# Designing a Nanobody Against a DUF4926 Domain: What Each Position Wants

## The target and its site

The target is a DUF4926 domain-containing protein from the Terrabacteria group. The name marks it as a member of a family whose function is not established. The binder is a nanobody, a single antibody domain that reaches its target mainly through three loops: CDR1, CDR2 and CDR3. No laboratory measurements stand behind this account; the structures and the binding outcomes are all computed.

Target sequence: MNELDVVELAVDVPEEGVKAGEVGTIVLVHGNPVEAYEVEFVNPDGSTLAMFALRPEQIRPVAKPAN

Starting nanobody: QVQLQESGGGLVQPGGSLRLSCAASGLIEGIKIMSWYRQAPGKERELVATTLMSGPVTQYADSVKGRFTISRDNAKNTVSLQMNSLKPEDTAVYYCNLLSYYGKVLNEYWGQGTQVTVSS

Folding the sequences together gives this model.
Amino acid sequence: MNELDVVELAVDVPEEGVKAGEVGTIVLVHGNPVEAYEVEFVNPDGSTLAMFALRPEQIRPVAKPAN
Amino acid sequence: QVQLQESGGGLVQPGGSLRLSCAASGLIEGIKIMSWYRQAPGKERELVATTLMSGPVTQYADSVKGRFTISRDNAKNTVSLQMNSLKPEDTAVYYCNLLSYYGKVLNEYWGQGTQVTVSS
Repeated sequence: MNELDVVELAVDVPEEGVKAGEVGTIVLVHGNPVEAYEVEFVNPDGSTLAMFALRPEQIRPVAKPAN
Repeated sequence: QVQLQESGGGLVQPGGSLRLSCAASGLIEGIKIMSWYRQAPGKERELVATTLMSGPVTQYADSVKGRFTISRDNAKNTVSLQMNSLKPEDTAVYYCNLLSYYGKVLNEYWGQGTQVTVSS
């Protein structure tokens, strides 16, 4: 998983106001090998709802159209 | 219905500059990522630059780093590509692309393309 990948939250993060199934965008990869991903979640209008670090096991990739 | 409209292509001499623009019309909700692709005759389409619309996260193809700059206006659903120090190998049709994700649906939209020609 890389920056600008769309990912789905696999667990609730109530302290940030997001639930499992919420979708965000990876904005930064922490560590090599990967230790965490910074993920941005947005409101329907596209403004930032929340942005915070998640461990790899807390997210999963969203299936993309072939392109 | 979402539509993308590119503008700003043209003919320019090597070392010159052009600025491309792409505006998305229609309702676009949720995550928005806009990109520029290009395709030269006889070649496969390649990614040139990408930006997240909600924040300053960008990526560039190695061949354009330091010469091209992608810019965004999330409120207007508009992305621009400033192309400096143009070379003949930059000659291609440039396409705007929008990926959006909302309501568990990932959508992809393409513009019609704008020609960029770099020739003396």

Residues are numbered sequentially along each chain as shown, not by an antibody numbering scheme.

The site on the target combines strands and loops. Its strands offer a greasy surface that includes L4, V6, V23 and V27, with T25 among them and the acidic residues E8 and E40 close by. Loops add P44 on one side and the stretch from V62 to P65 on another.

In the starting model, the binder's CDR1 places I31 against target V6, V23 and G24, while the backbone of G30 hydrogen-bonds to the backbone of P44. From CDR2, T50 and V57 cover L4, V57 also reaches V27, L52 sits on T25, S54 hydrogen-bonds to E40, and Q59 touches L4 and hydrogen-bonds to the backbone of E3. From CDR3, Y101 rests on V6, V23 and V62, Y102 on P44, and L106 on K64 and P65. This nanobody is the first reference. Each design below changes the current reference, which is replaced only when a design improves on it.

## CDR1, CDR3 and the strand surface

What happens if CDR1 takes G30L while CDR3 takes L106K?

Result: predicted affinity decreases greatly, and the reference stays. The model no longer settles on a reliable arrangement, so the contacts of G30 with P44 and of L106 with K64 and P65 cannot be counted on. One likely factor is charge, since K106 would bring a positive group towards the target's own K64, but the two substitutions are not separated.

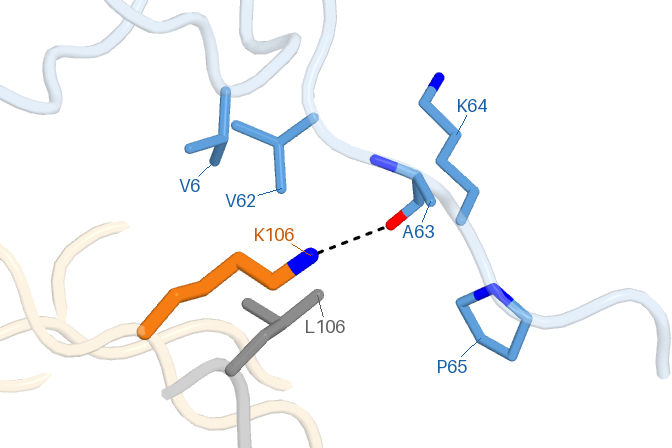
L106K in close-up, with the old side chain gray, the new one orange and target residues V6, V62, A63, K64 and P65 blue. Each close-up shows one of several predicted models, with close polar atoms joined by dashes; a bond that most other predictions lack is treated as absent in the text.

Can a smaller polar residue replace the CDR3 tyrosine, as in Y101N?

Result: this single substitution is predicted to weaken binding severely, so the reference is unchanged. Y101 lies on target V6, V23 and V62, and with N101 no dependable pose emerges. Asparagine has no aromatic ring and is more polar, which probably suits three valines poorly.

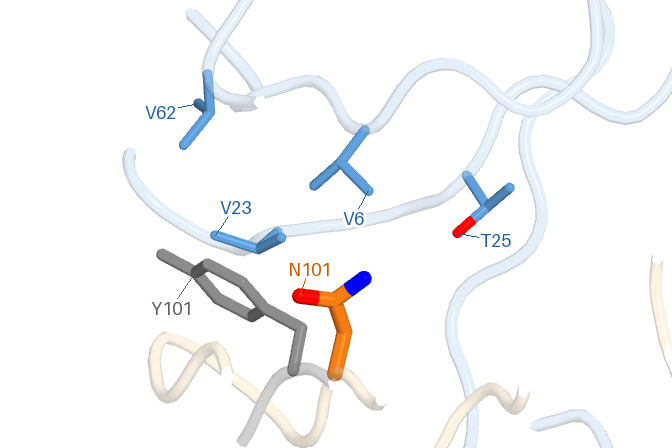
Y101N in close-up, with target residues V6, V23, T25 and V62.

In CDR2, would a long, charged side chain work in place of a leucine, as in L52R?

Result: no; binding is predicted to be much weaker, and the reference holds. L52 packs against target T25, and the arginine version gives no trustworthy placement. A plausible reason is that a positive charge fits badly where a greasy side chain had been.

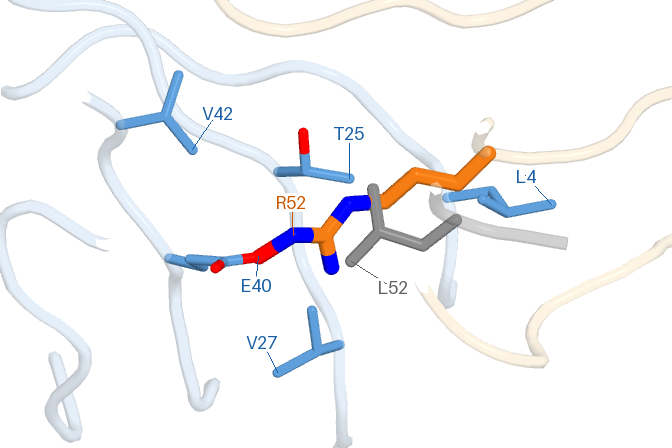
L52R in close-up, with target residues L4, T25, V27, E40 and V42.

Does Y101N fare differently when CDR1 also carries I33M?

Result: predicted affinity again drops sharply, and the reference remains. I33 makes only marginal contact with target L4, V6 and T25, whereas Y101 has the broader valine contacts. The pose is again uncertain. Losing the tyrosine ring is a likely contributor, as Y101N alone also does badly; the effect of I33M cannot be read from this pair.

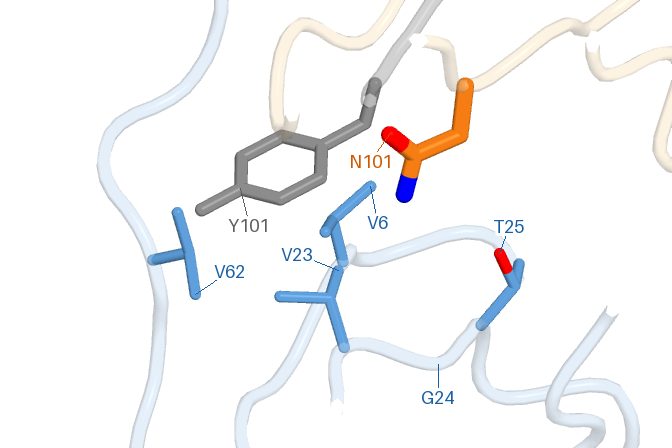
Y101N, from the design that also carries I33M, with target residues V6, V23, G24, T25 and V62.

## The edge near P44 and E40

Could the CDR1 glycine beside the loop become a large aromatic, G30W?

Result: this is predicted to weaken binding, plainly though not as drastically as the designs above, and the reference stays. G30 contributes through its backbone, which pairs with the backbone of P44, and that contact is no longer confidently modelled. Any residue has a backbone, so the added bulk of tryptophan is the likelier problem.

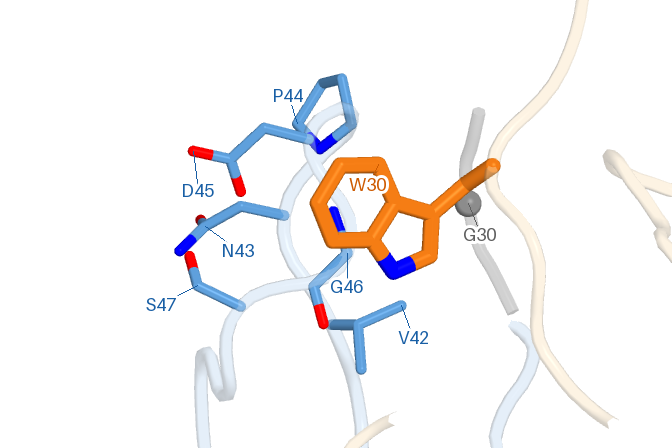
G30W laid onto the earlier design's pose, with target residues V42, N43, P44, D45, G46 and S47.

What if the CDR2 leucine is trimmed to nothing, L52G?

Result: a large decrease in predicted affinity, with no change of reference. L52 had covered T25; G52 has no side chain to do so, and the modelled pose becomes unreliable. The missing greasy surface is a reasonable explanation.

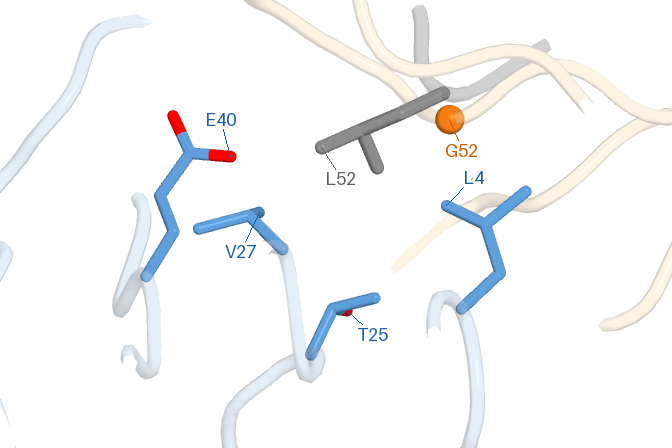
L52G in close-up, with target residues L4, T25, V27 and E40.

How does the site take G30D in CDR1 together with S54G in CDR2?

Result: binding is predicted to weaken heavily, and the reference is kept. At stake are the backbone pairing of G30 with P44 and the hydrogen bond from S54 to E40, neither of which survives in a confident model. G54 has no side chain with which to replace the serine's bond, a probable cost, though the share due to G30D is unknown.

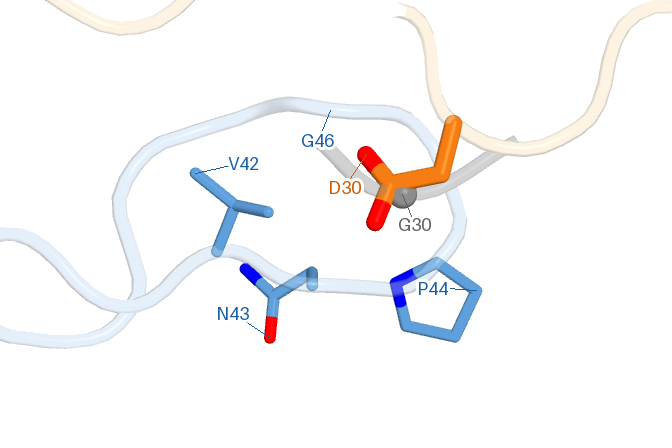
G30D laid onto the earlier design's pose, with target residues V42, N43, P44 and G46.

Can CDR1 and CDR3 trade character, with I31Y adding a ring and Y102L removing one?

Result: predicted affinity falls a long way, so the reference does not move. I31 had lain on target V6, V23 and G24, and Y102 on P44. With both changed, neither set of contacts is confidently placed. Losing the aromatic ring that faced the proline may matter, but this pair cannot show which substitution does the harm.

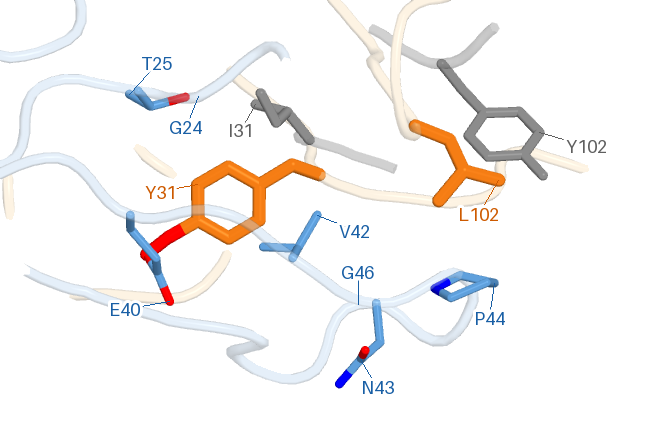
I31Y and Y102L in close-up, with target residues G24, T25, E40, V42, N43, P44 and G46.

## CDR2 over the strands, CDR3 over the K64–P65 loop

Would a larger greasy residue at one CDR2 position make up for a lost one nearby, as in L52F with V57G?

Result: binding is predicted to be far weaker, and the reference stands. L52 had met T25, while V57 had met L4 and V27. No settled pose replaces them. G57 lacks the side chain that covered L4 and V27, which probably hurts, but the role of F52 stays open here.

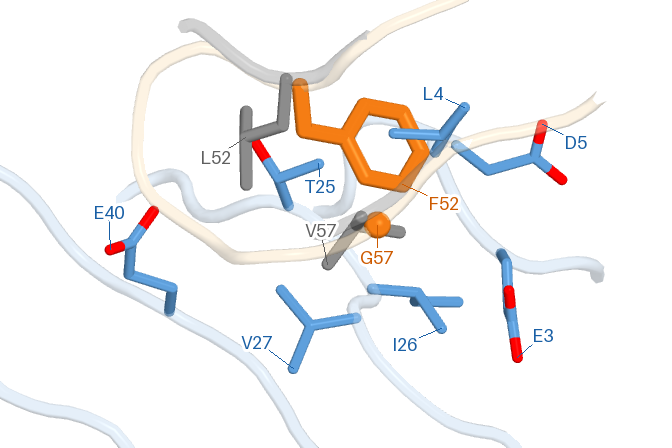
L52F and V57G laid onto the earlier design's pose, with target residues E3, L4, D5, T25, I26, V27 and E40.

What do two aromatic substitutions do, E29F in CDR1 and L106Y in CDR3?

Result: together they are predicted to strengthen binding greatly, and this design becomes the reference, carrying F29 and Y106 forward. Residue 29 only grazes P44 both before and after. At position 106, tyrosine keeps the leucine's contacts with K64 and P65 and adds V6. The larger aromatic side chain may explain the gain, although E29F was not tested apart from it.

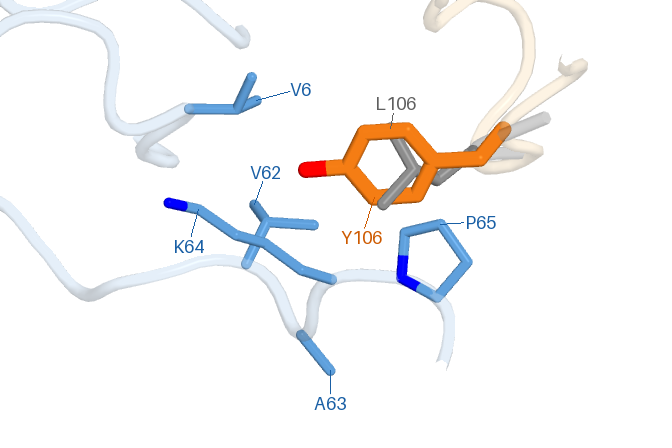
L106Y in close-up, with target residues V6, V62, A63, K64 and P65.

On this new reference, how do G30V in CDR1 and L52F in CDR2 perform?

Result: predicted affinity decreases strongly, and the reference is retained. The backbone contact of G30 with P44 and the packing of L52 on T25 both lose their confident placement. Each new side chain is larger than the old one, so crowding is possible, but the contacts do not settle the cause.

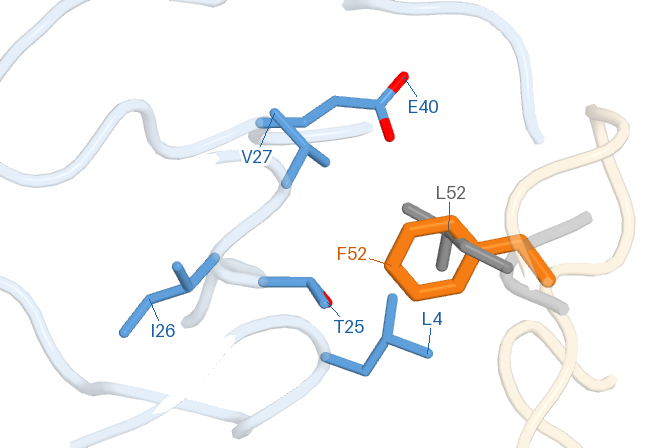
L52F in close-up, with target residues L4, T25, I26, V27 and E40.

Can S54V in CDR2 and Y106D in CDR3 be tolerated together?

Result: they are predicted to weaken binding, a clear loss but not among the largest, and the reference stays. V54 merely brushes E40 and its neighbors instead of hydrogen-bonding, and D106 has no steady contact where Y106 had reached V6, K64 and P65. Elsewhere, the binder's K104 gains a salt bridge with E8, and P56 gains contact with V27. The small, charged aspartate probably cannot stand in for the tyrosine ring, and those gains do not compensate.

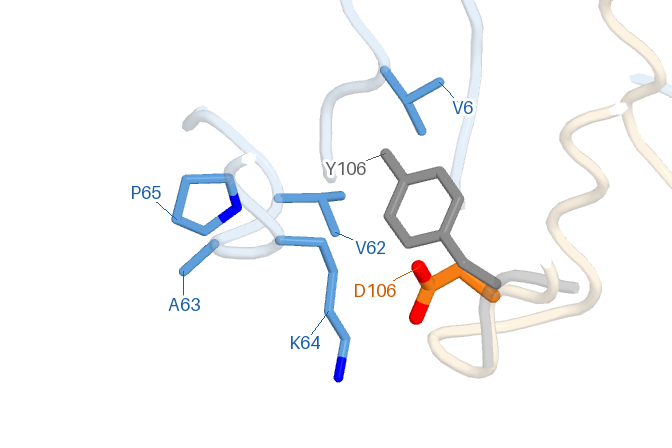
Y106D in close-up, with target residues V6, V62, A63, K64 and P65.

What about S54E with Y106I, which keeps position 106 greasy?

Result: a steep drop in predicted affinity, and again no new reference. E54 only skims G46 and loses the bond to E40. I106 shifts to V23 and V62, giving up V6, K64 and P65. Placing a negative glutamate near the negative E40 is a likely handicap, though the two substitutions cannot be weighed separately.

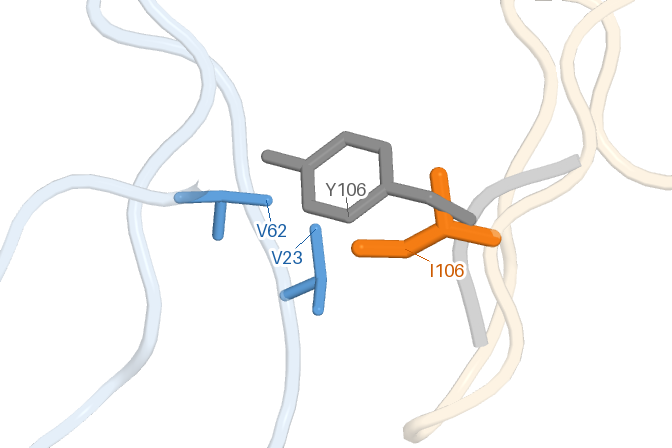
Y106I, with the old binder laid onto the new pose, and target residues V23 and V62.

## The acidic spots at E40 and E8

Could the CDR2 glycine next to S54 take a long positive side chain, G55R?

Result: this single substitution is predicted to strengthen binding, and R55 joins the reference. G55 had hardly met E40; R55 forms a salt bridge with it and also packs on V27 and M51. K104 now pairs with E8 and L99 touches P65, while I31 and Y106 lose contact with V6, and Y101 with V23. Opposite charges at E40 most likely drive the improvement.

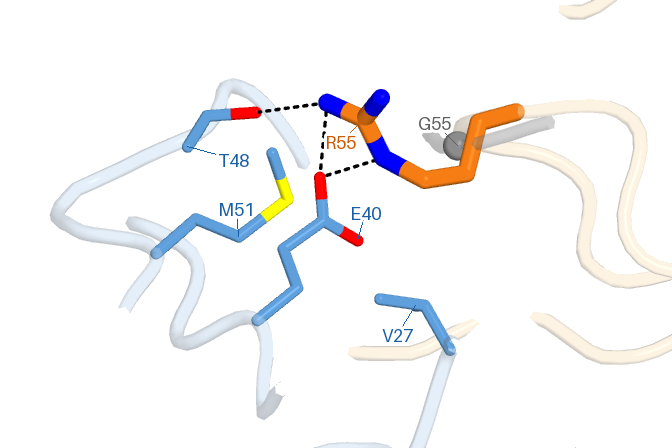
G55R in close-up, with target residues V27, E40, T48 and M51.

Do close relatives work as well in CDR3, with K104R and Y106F?

Result: predicted affinity is essentially unchanged, so the reference stays as it is. R104 keeps the salt bridge with E8. F106 touches V6, V62, A63, K64 and P65, where Y106 had met only P65, yet the wider contact brings no predicted benefit. The likeness of the pairs, positive for positive and aromatic for aromatic, probably accounts for the even result.

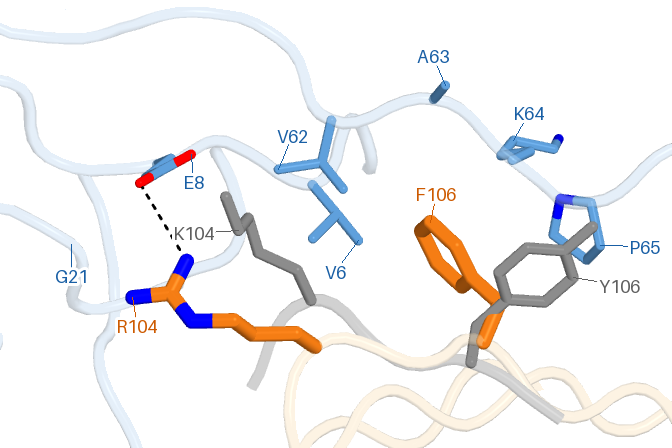
Y106F and K104R in close-up, with target residues V6, E8, G21, V62, A63, K64 and P65.

Can L52T in CDR2 be paired with a bigger ring from Y102W in CDR3?

Result: binding is predicted to weaken drastically, and the reference holds. T52 packs on L4 rather than T25. W102 keeps P44 and adds N43, and I31 regains V6, so contact is not simply lost. Threonine's smaller, more polar side chain may be the weak point, but the contacts alone do not explain so large a fall.

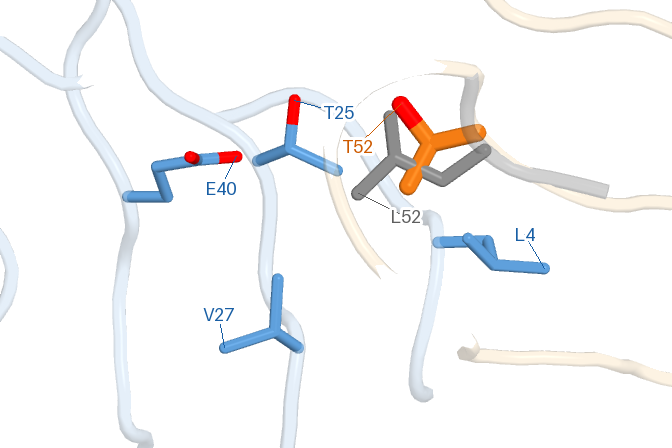
L52T in close-up, with target residues L4, T25, V27 and E40.

Is lysine as good as arginine in CDR2, tested as R55K alongside N107D in CDR3?

Result: the pair is predicted to strengthen binding further, and K55 and D107 enter the reference. K55 keeps the salt bridge with E40 and the packing on M51, gives up V27, and gains a hydrogen bond to T48. Position 107 has no steady target contact before or after. The new bond to T48 may help, but the share of N107D is unresolved.

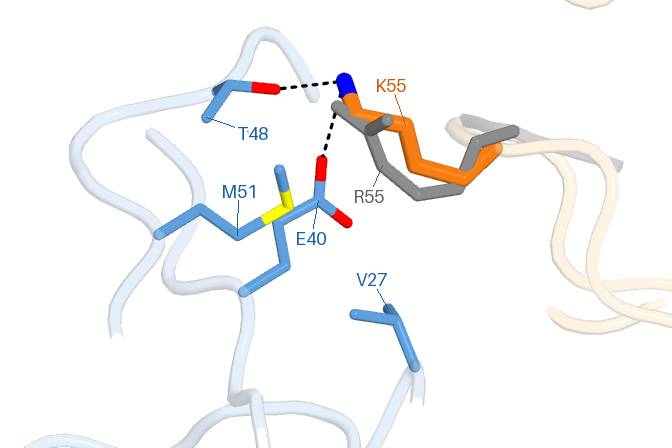
R55K in close-up, with target residues V27, E40, T48 and M51.

This design is the overall best, with predicted affinity far above that of the starting nanobody. It differs from the start by E29F, G55K, L106Y and N107D.

Best design: QVQLQESGGGLVQPGGSLRLSCAASGLIFGIKIMSWYRQAPGKERELVATTLMSKPVTQYADSVKGRFTISRDNAKNTVSLQMNSLKPEDTAVYYCNLLSYYGKVYDEYWGQGTQVTVSS

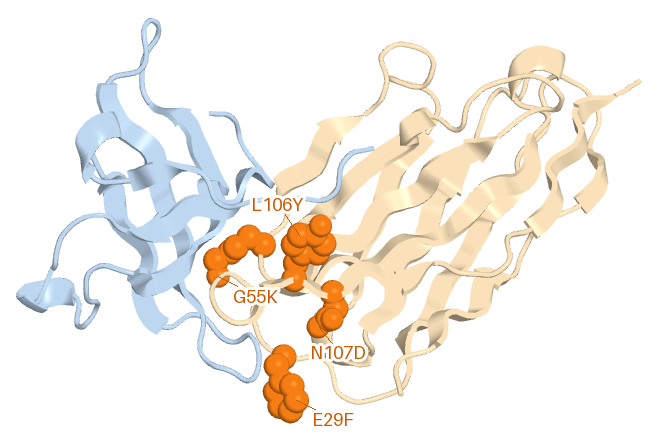
The whole final complex, with the target pale blue, the binder pale orange and the side chains that differ from the start shown as orange spheres.

## What this target wants from a binder

The predictions favor a greasy center with positive charge at its acidic edges. In CDR2, leucine at position 52 is the choice to keep: arginine and glycine each fail alone, and phenylalanine and threonine appear only in failing pairs. In CDR3, Y101 should keep its ring over the valines, since asparagine does badly both alone and in a pair. In the final model it also hydrogen-bonds to the backbone of A63.

Position 106 favors an aromatic residue facing K64 and P65. Tyrosine arrives with a large gain, and phenylalanine holds level, while lysine, aspartate and isoleucine all occur in weaker designs. Every one of these comes with a second substitution, so the lesson is strong but not isolated.

E40 calls for a positive partner at position 55. Arginine helps by itself, and lysine does better still in company with N107D. E8 is similarly served by a positive residue at 104, where lysine and arginine look interchangeable.

Glycine at position 30 is best left alone, as tryptophan weakens binding unaided and every other replacement sits in a losing pair. S54 also looks worth keeping for its bond to E40, and I31, V57 and Y102 for their packing, though these four were changed only in combination. What to avoid, then, is polarity or lost bulk over the strands, negative charge near E40, and side chains added at position 30.